# Designing a minibinder against an archaeal universal stress protein

The surface to be covered on this archaeal universal stress protein centers on its C-terminal β-strand, flanked by helices and loops that present both hydrophobic and positively charged side chains. A 69-residue minibinder lays its first strand alongside that strand and rests a helix nearby.

Target sequence: MQSYISDLMYKRILVAMDSSDLAKKALSKAINLAKLTNSEIYVVNVIKKENPHTTAQAEEIMSDAKEYAEAQGMGVETFIKTGESPDEIVFLAMDKKVDLIVLGSRGETGVRRILIGSTAQEVIRFARCSVLVVK

Starting binder sequence: DEDDAFIVFPFEINGKNYYLIYFLSKDESNLLKGLKKARKILKEILESYPGLSYEDFDEDNIVMVVEAQ

In silico complex, binder last:
């Protein structure tokens, strides 16, 4: 029981971002955890079809995430990927040796914790690391 | 208005894939504690062998183990 925090090794955390409030909650949770575990944070937005409009939106999402993290005293590294969201999230997590993926749920029910969106479901299915889903 | 979250730990025993699903309480102060407890439960499962049914009766958290497709 000497160092309870030293037994938890989340060194590299990946946050999947869009402009939703759930994604902002996910980033907030990841930042708070990273402060406790001295972790690196990566942030990714995935564009389905790349064009000037979708690229500009992705850049704004990444800029906003950086600004939010800096206001909390954290640096983050951002990535913009093109492809299918769950595939690109899992690929980046593997490439960067991420040990925790954090993302927001899009589903709603009378019991929020049960319903999750298709991106989260596919990430859970194919990730080889832990996945934190924020509702 | 408090955050709800759950964490999924994938693991493999004897060629079969499983998920440990841990539902975190709404109290934000429990996030790191919940993550550490879930990791400890996973270690116990891996040491005890896959054939065991596992439930955690912690009133603040719910633990499920399900076989993945």
């Amino acid at each position: 029981m000497q160092s309870y925090i030293s037994d938890l090794m989340y060194k590299r955390i990946l946050v999947a971002m869009d402009s939703s409030d759930l994604a902002k909650k996910a980033l907030s949770k990841a930042i708070n955890l990273a402060k406790l575990t001295n972790s690196e944070i990566y942030v990714v937005n995935v564009i389905k079809k790349e064009n000037p409009h979708t690229t500009a939106q992705a850049e704004e999402i990444m800029s906003d995430a950086k600004e939010y993290a800096e206001a909390q005293g954290m640096g983050v590294e951002t990535f913009i990927k093109t492809g299918e969201s769950p595939d690109e999230i899992v690929f980046l997590a593997m490439d960067k040796k991420v040990d925790l993926i954090v993302l927001g749920s899009r589903g709603e029910t009378g019991v929020r914790r049960i319903l999750i969106g298709s991106t989260a479901q596919e990430v859970i299915r194919f990730a080889r690391c832990s996945v934190l889903v924020v509702k | 208005d408090e955050d709800d979250a759950f964490i999924v730990f994938p693991f493999e025993i004897n060629g079969k894939n499983y998920y440990l699903i841990y539902f975190l309480s709404k109290d934000e102060s429990n996030l790191l504690k919940g993550l550490k407890k879930a990791r400890k439960i996973l270690k116990e499962i891996l040491e005890s062998y896959p054939g065991l049914s596992y439930e955690d009766f912690d009133e603040d958290n719910i633990v499920m183990v399900v076989e993945a497709q």

All structures and outcomes here come from computation, and no affinity is measured. Each trial alters the working design, the best so far, and its mutations are carried forward only if they are predicted to improve on it.

## Trial 1

The binder receives tyrosine in place of Phe6, aspartate in place of Val8 and tyrosine in place of Leu32. Phe6 and Val8 pair with the target's strand while packing against its Ile116 and Ile124, respectively; Leu32 meets the target's Leu8 and Leu36.

The combination is predicted to impair binding, and no reliable pose emerges. All three mutations bring polar groups to hydrophobic contacts, and the aspartate may be especially costly to shield from water.

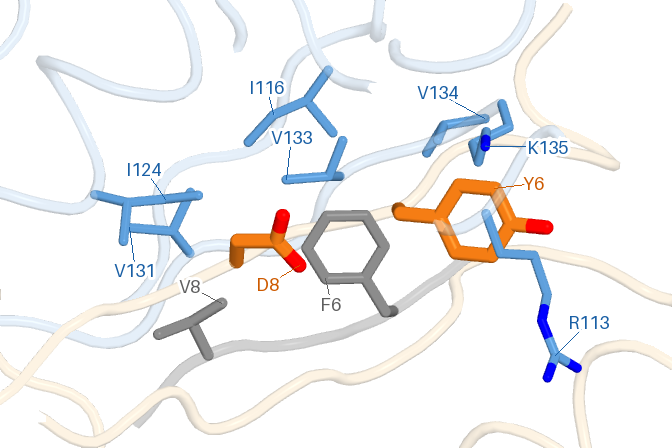
Binder Tyr6 and Asp8, overlaid on the earlier pose near target Ile116, Ile124 and Val133, with old side chains gray, new ones orange and target residues blue. Dashes in these pictures mark polar contacts in a single prediction; the text counts only contacts that most of the models share.

## Trial 2

This variant has glycine in place of Phe9, phenylalanine in place of Leu24, leucine in place of Lys33 and arginine in place of Lys36. Phe9 rests on the target's Ser130, Leu24 grazes its Leu132, and Lys36 reaches its Tyr4 and Leu8. Lys33 has no stable contact.

Predicted affinity decreases, and the binder's position is uncertain. Glycine favors strands poorly and may loosen the pairing edge.

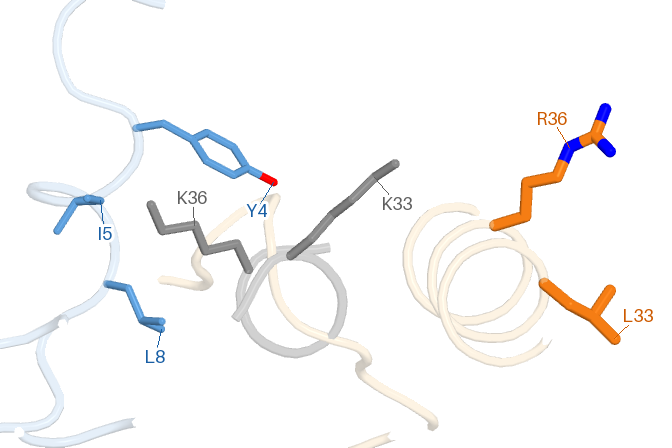
Binder Arg36 and Leu33, overlaid on the earlier pose near target Tyr4, Ile5 and Leu8.

## Trial 3

The mutations are tryptophan in place of Asp4, glutamine in place of Glu28, valine in place of Leu32 and methionine in place of Lys36. Asp4 shares a backbone hydrogen bond with the target's Lys135, Leu32 and Lys36 both touch its Leu8, and Glu28 has no regular partner.

The predicted effect is negative. With no trustworthy pose, one can only suspect the loss of acidic groups near a basic surface, or valine's shorter reach.

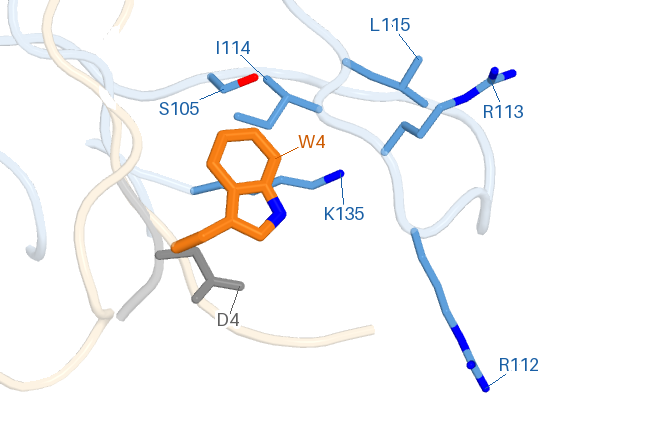
Binder Trp4 with target Arg112, Arg113 and Lys135.

## Trial 4

Here the binder carries tryptophan in place of Asp3, alanine in place of Val8, tyrosine in place of Phe9 and phenylalanine in place of Leu31. On the target, Asp3 forms a salt bridge with Lys25, Val8 covers Ile124, Phe9 touches Ser130, and Leu31 lies against Lys29 and Leu132.

The set is predicted to be tolerated, with little change, and the working design stands. The pose is unreliable, however, so this does not show that the original contacts are dispensable.

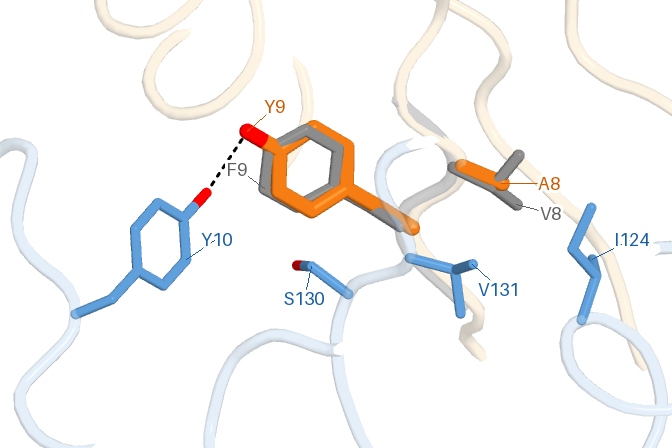
Binder Ala8 and Tyr9 with target Ile124, Ser130 and Val131.

## Trial 5

Leucine goes in place of Ala5, which lightly brushes the target's Leu132, Val133 and Val134, and threonine in place of Asn61, which has no lasting contact.

This variant is predicted to bind worse. No dependable pose is available to explain why, though a larger side chain at position 5 might disturb the strand pairing.

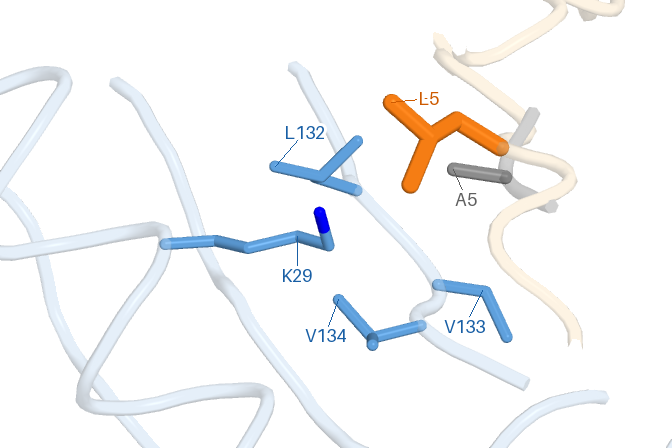
Binder Leu5 with target Lys29, Leu132 and Val134.

## Trial 6

The binder takes asparagine in place of Asp3, aspartate in place of Pro10, tryptophan in place of Glu28 and isoleucine in place of Lys33. Asp3 pairs with the target's Lys25 and Pro10 sits against its Cys129; the others have no consistent partners.

These mutations are predicted to be damaging, and the pose is unresolved. Losing the salt bridge or exchanging proline's nonpolar ring for a charge could each contribute.

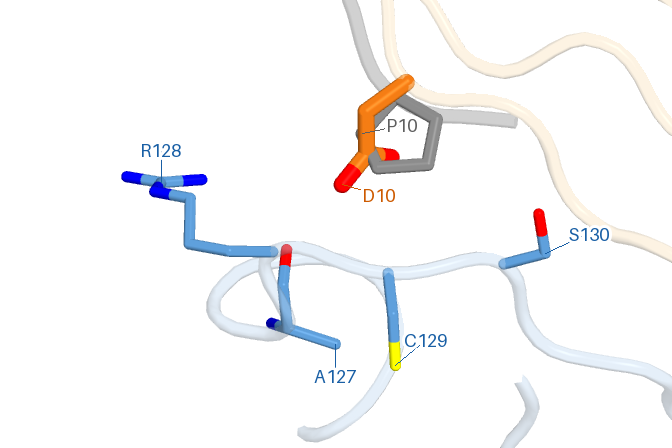
Binder Asp10, overlaid on the earlier pose near target Arg128, Cys129 and Ser130.

## Trial 7

This trial puts isoleucine in place of Phe9, which rests on the target's Ser130, and phenylalanine in place of Met64, a third-strand residue with no stable target contact.

Predicted affinity increases greatly, and both mutations enter the working design. Ile9 only skims Ser130 and Phe64 gains no partner, so their contacts do not explain the result. Strand-favoring isoleucine may steady the pairing edge, or phenylalanine may improve the binder's own packing; their contributions cannot be separated.

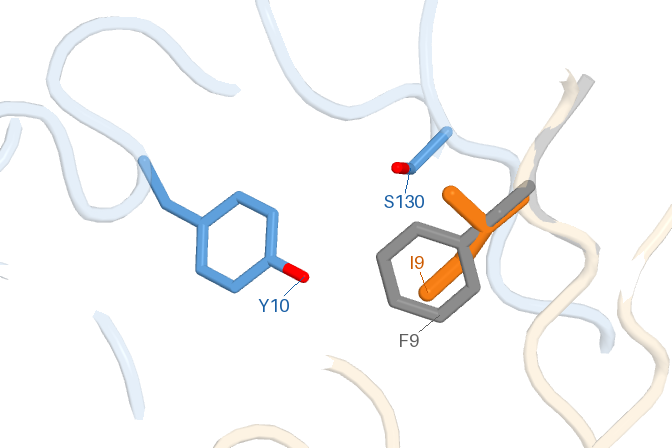
Binder Ile9 with target Tyr10 and Ser130.

## Trial 8

The variant has valine in place of Ala5, tryptophan in place of Phe6, and phenylalanine in place of both Leu31 and Leu35. Ala5 skims the target's strand and Phe6 packs against its Ile116, Val133 and Lys135. Both leucines meet the target's Leu33, with Leu35 also reaching its Tyr10.

The predicted effect is strongly negative, with no credible pose. Every replacement is larger, suggesting that the interface cannot absorb so much added bulk.

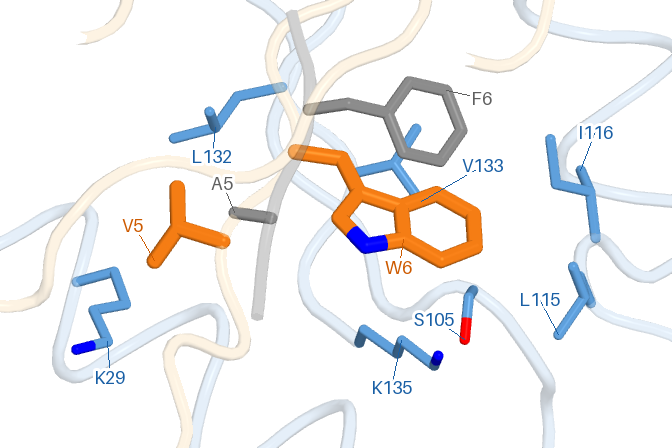
Binder Trp6 and Val5 with target Ile116, Leu132 and Val133.

## Trial 9

The mutations are tyrosine in place of Asp3, glutamate in place of Asp4, histidine in place of Arg39 and lysine in place of Ala68. In the working design, Asp3 grazes the target's Lys135, Asp4 bonds to that residue's backbone, and Arg39 touches the target's Ile5. Ala68 has no regular partner.

Together they are predicted to be advantageous, and all are carried forward. Tyr3 packs against the target's Lys135, which binder Phe6 relinquishes. Glu4 keeps the backbone bond and adds a salt bridge to the target's Lys29, plausibly through its longer reach. His39 touches the target's Met9 and hydrogen-bonds to its Tyr10, while Lys68 bonds to the backbone of its Arg125. Any of these contacts could contribute.

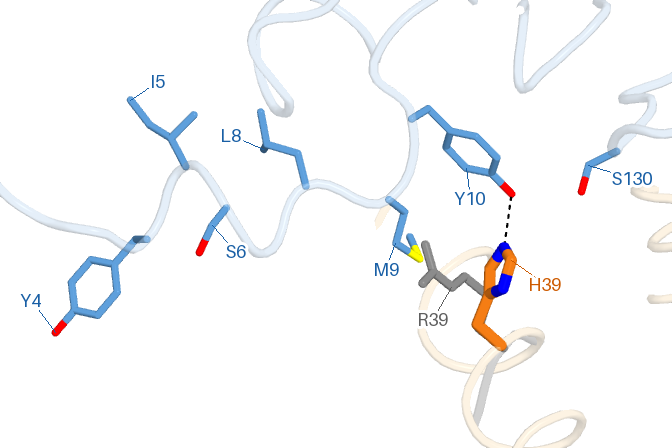
Binder His39 with target Ile5, Met9 and Tyr10.

## Trial 10

The binder receives alanine in place of Glu4, threonine in place of Ile7, methionine in place of Val8 and glutamate in place of Lys68. On the target, Glu4 pairs with Lys29, Ile7 covers Val131 and Leu132, Val8 meets Ile124, and Lys68 bonds to the Arg125 backbone.

The variant is predicted to bind far worse and has no reliable pose. Alanine cannot form the salt bridge, glutamate cannot donate lysine's hydrogen bond, and threonine offers less hydrophobic surface, so several losses may compound.

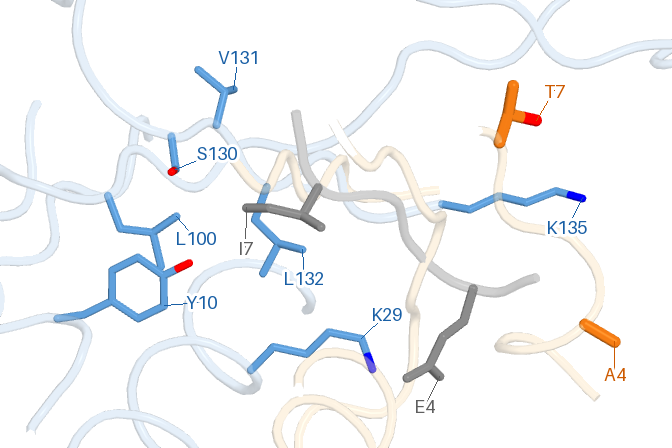
Binder Thr7 and Ala4, overlaid on the earlier pose near target Lys29, Val131 and Leu132.

## Trial 11

Leucine goes in place of Ala5, methionine in place of Phe6 and asparagine in place of Gly51. Ala5 touches the target's Val134 and Phe6 its Ile116 and Val133; Gly51 has no stable contact.

Predicted affinity decreases. Leu5 additionally reaches the target's Lys29 and Leu132, and Met6 keeps phenylalanine's partners, but binder Ile7 and Leu32 lose the target's Val131 and Thr37, respectively. The new packing may come at the expense of the fit elsewhere.

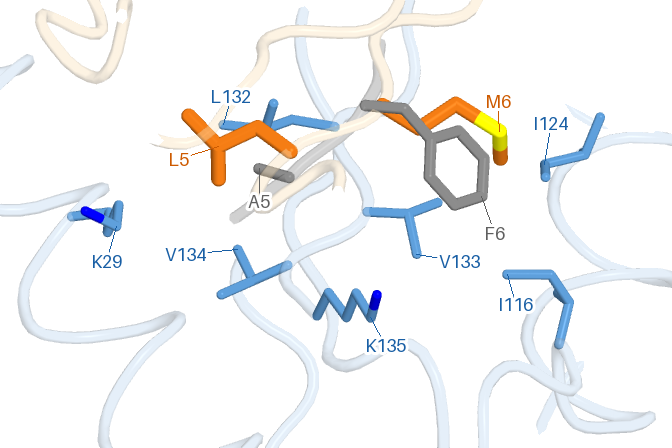
Binder Met6 and Leu5 with target Lys29, Ile116, Leu132 and Val133.

## Trial 12

This variant carries lysine in place of Ser25, glycine in place of Tyr49 and leucine in place of Ile62. None of these binder residues, in the second strand, a loop and the third strand, consistently touches the target.

The combination is predicted to improve binding and joins the working design. The new residues make no stable contacts either, so any benefit is presumably indirect, perhaps through the binder's fold.

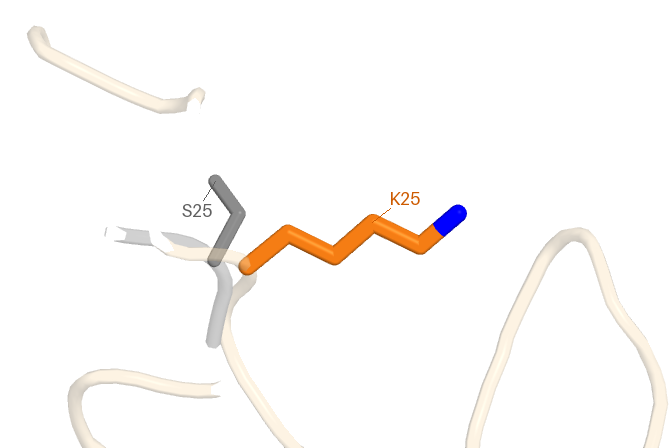
Binder Lys25, with no target residue close enough to be drawn.

## Trial 13

The binder takes glycine in place of Asp1, leucine in place of Ala5 and methionine in place of Phe6. Asp1 has no lasting partner, Ala5 brushes the target's strand, and Phe6 covers its Ile116 and Val133.

The predicted effect is negative. Met6 retains those partners, while Leu5 presses against the target's Lys29, Leu132 and Val134. Binder Glu4 shifts its salt bridge from the target's Lys29 to its Lys25, suggesting that leucine competes for space around Lys29.

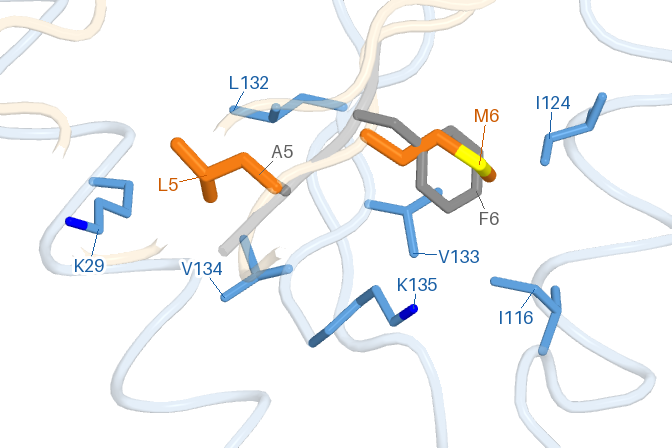
Binder Met6 and Leu5 with target Lys29, Ile116, Val133 and Val134.

## Trial 14

Arginine goes in place of Tyr19, which packs against the target's Ile124 and hydrogen-bonds to its backbone, and proline in place of Lys43, a helix residue without a regular target contact.

The pair is predicted to be damaging. Arg19 preserves the Ile124 contacts and also bonds to the backbone of the target's Arg125, while binder Phe6 now reaches Ile124. The cost may instead lie in proline disrupting the helix, or in a positive charge approaching Arg125.

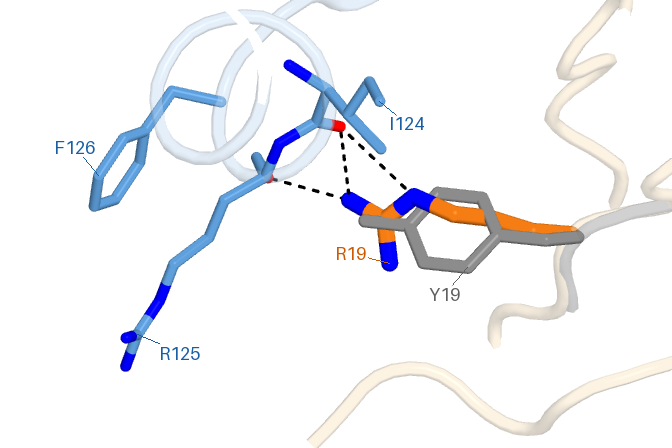
Binder Arg19 with target Ile124, Arg125 and Phe126.

## Trial 15

The mutations are glutamate in place of Ala5, which skims the target's strand, and valine in place of Pro10, which rests on its Cys129.

Predicted affinity decreases sharply. Glu5 forms a salt bridge with the target's Lys29 but also lies against its hydrophobic Leu132 and Val134, and Val10 loses Cys129. Partly burying a charge, removing proline's packing and rigidity, or both may outweigh the salt bridge.

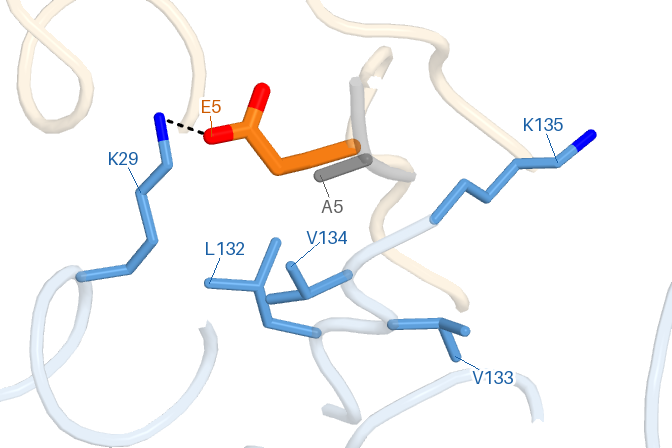
Binder Glu5 with target Lys29, Leu132 and Val134.

## Trial 16

This trial places serine in place of Ala5, tyrosine in place of Phe6, phenylalanine in place of Ile7 and glutamate in place of Lys43. The first three line the target's strand, with Phe6 also reaching its Ile116 and Ile7 spanning its Ser130 to Leu132. Lys43 has no stable partner.

The set is predicted to impair binding. On the target, Ser5 touches Val134, Tyr6 loses Ile116, and Phe7 trades Ser130 and Val131 for Leu100. Binder Leu35 also loses the target's Leu33. The larger side chains may fit this surface less closely.

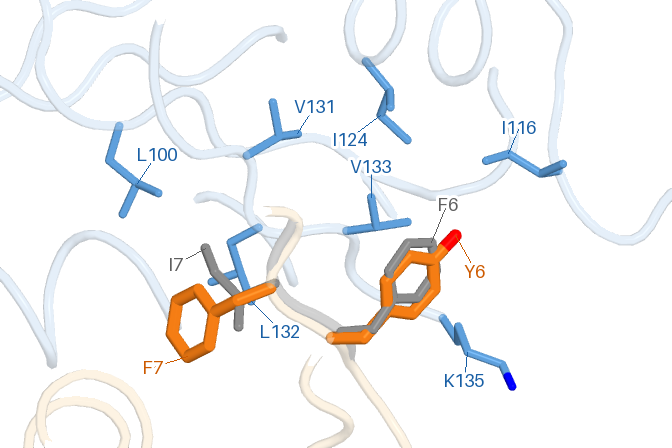
Binder Tyr6 and Phe7 with target Leu100, Ile116, Leu132 and Val133.

## Trial 17

The binder receives leucine in place of Ala5, methionine in place of Phe6 and asparagine in place of Tyr19. On the target, Ala5 grazes the strand, Phe6 covers Ile116 and Val133, and Tyr19 both packs against and bonds to Ile124.

This variant is predicted to bind worse. Leu5 again meets the target's Lys29, and Met6 keeps phenylalanine's partners. Asn19 loses the hydrogen bond and scarcely reaches Ile124, probably because it is too short, although the other two mutations also appear in unfavorable variants without it.

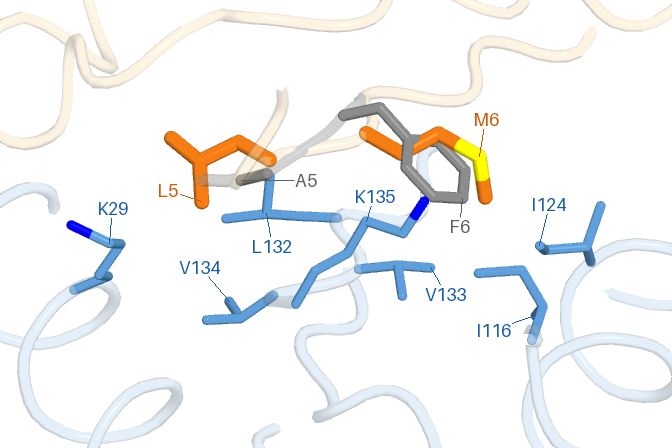
Binder Met6 and Leu5 with target Lys29, Ile116, Ile124 and Val133.

## Trial 18

The variant has leucine in place of Ala5, glutamine in place of Phe6, alanine in place of Glu47 and lysine in place of Leu62. Ala5 brushes the target's strand and Phe6 packs against its Ile116 and Val133; the others have no consistent contacts.

These mutations are predicted to be severely damaging. Gln6 keeps the backbone pairing and hydrogen-bonds to the target's Lys135, but gives up the hydrophobic packing. Leu5 reaches the target's Lys29, and binder Leu32 loses the target's Leu33. Uncovering the hydrophobic patch is a plausible cause, though Lys62 might also unsettle the binder's fold.

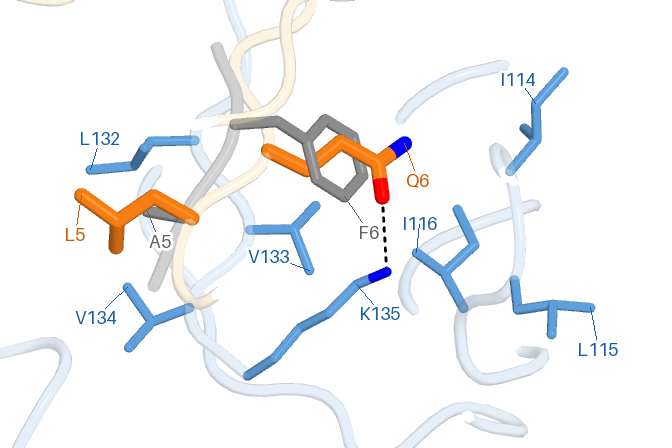
Binder Gln6 and Leu5 with target Ile116, Val133 and Lys135.

## What the target wants from a binder

The best design is that of trial 12, which also carries the mutations of trials 7 and 9. It is predicted to bind far better than the starting design, and its interface is modelled with confidence.

Final binder sequence: DEYEAFIVIPFEINGKNYYLIYFLKKDESNLLKGLKKAHKILKEILESGPGLSYEDFDEDNLVFVVEKQ

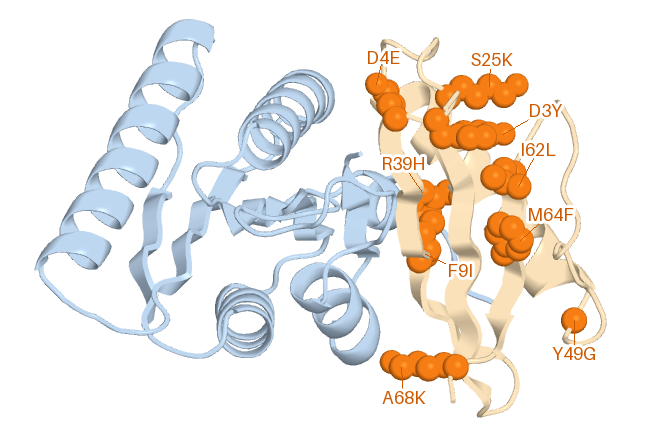
The final complex, with the target pale blue, the binder pale orange and side chains that differ from the start shown as orange spheres.

The predictions favor a binder that extends the target's sheet, with Glu4, Phe6 and Val8 making backbone hydrogen bonds to the target's Lys135, Val133 and Val131. This strand needs well-fitted hydrophobic side chains: Phe6 on the target's Ile116 and Val133, Ile7 on its Leu132, Val8 on its Ile124 and Pro10 on its Cys129. Alanine is favored at position 5. Isoleucine at position 9 and phenylalanine at 64 are worth keeping together, despite making little direct contact.

Along the binder's helix, leucines 31, 32 and 35 cover the target's Lys29, Leu33, Leu36 and Tyr10. Polar contacts are favored around the rim, where Glu4 meets the target's Lys29, His39 its Tyr10, and Tyr19 and Lys68 the backbone of its Ile124 and Arg125.

Because the mutations come in groups, these preferences remain inferences. The predictions argue against adding bulk at the strand pairing, placing polar groups on its hydrophobic contacts, or putting proline in the helix, and they do not reward an extra contact that comes with a poorer fit elsewhere.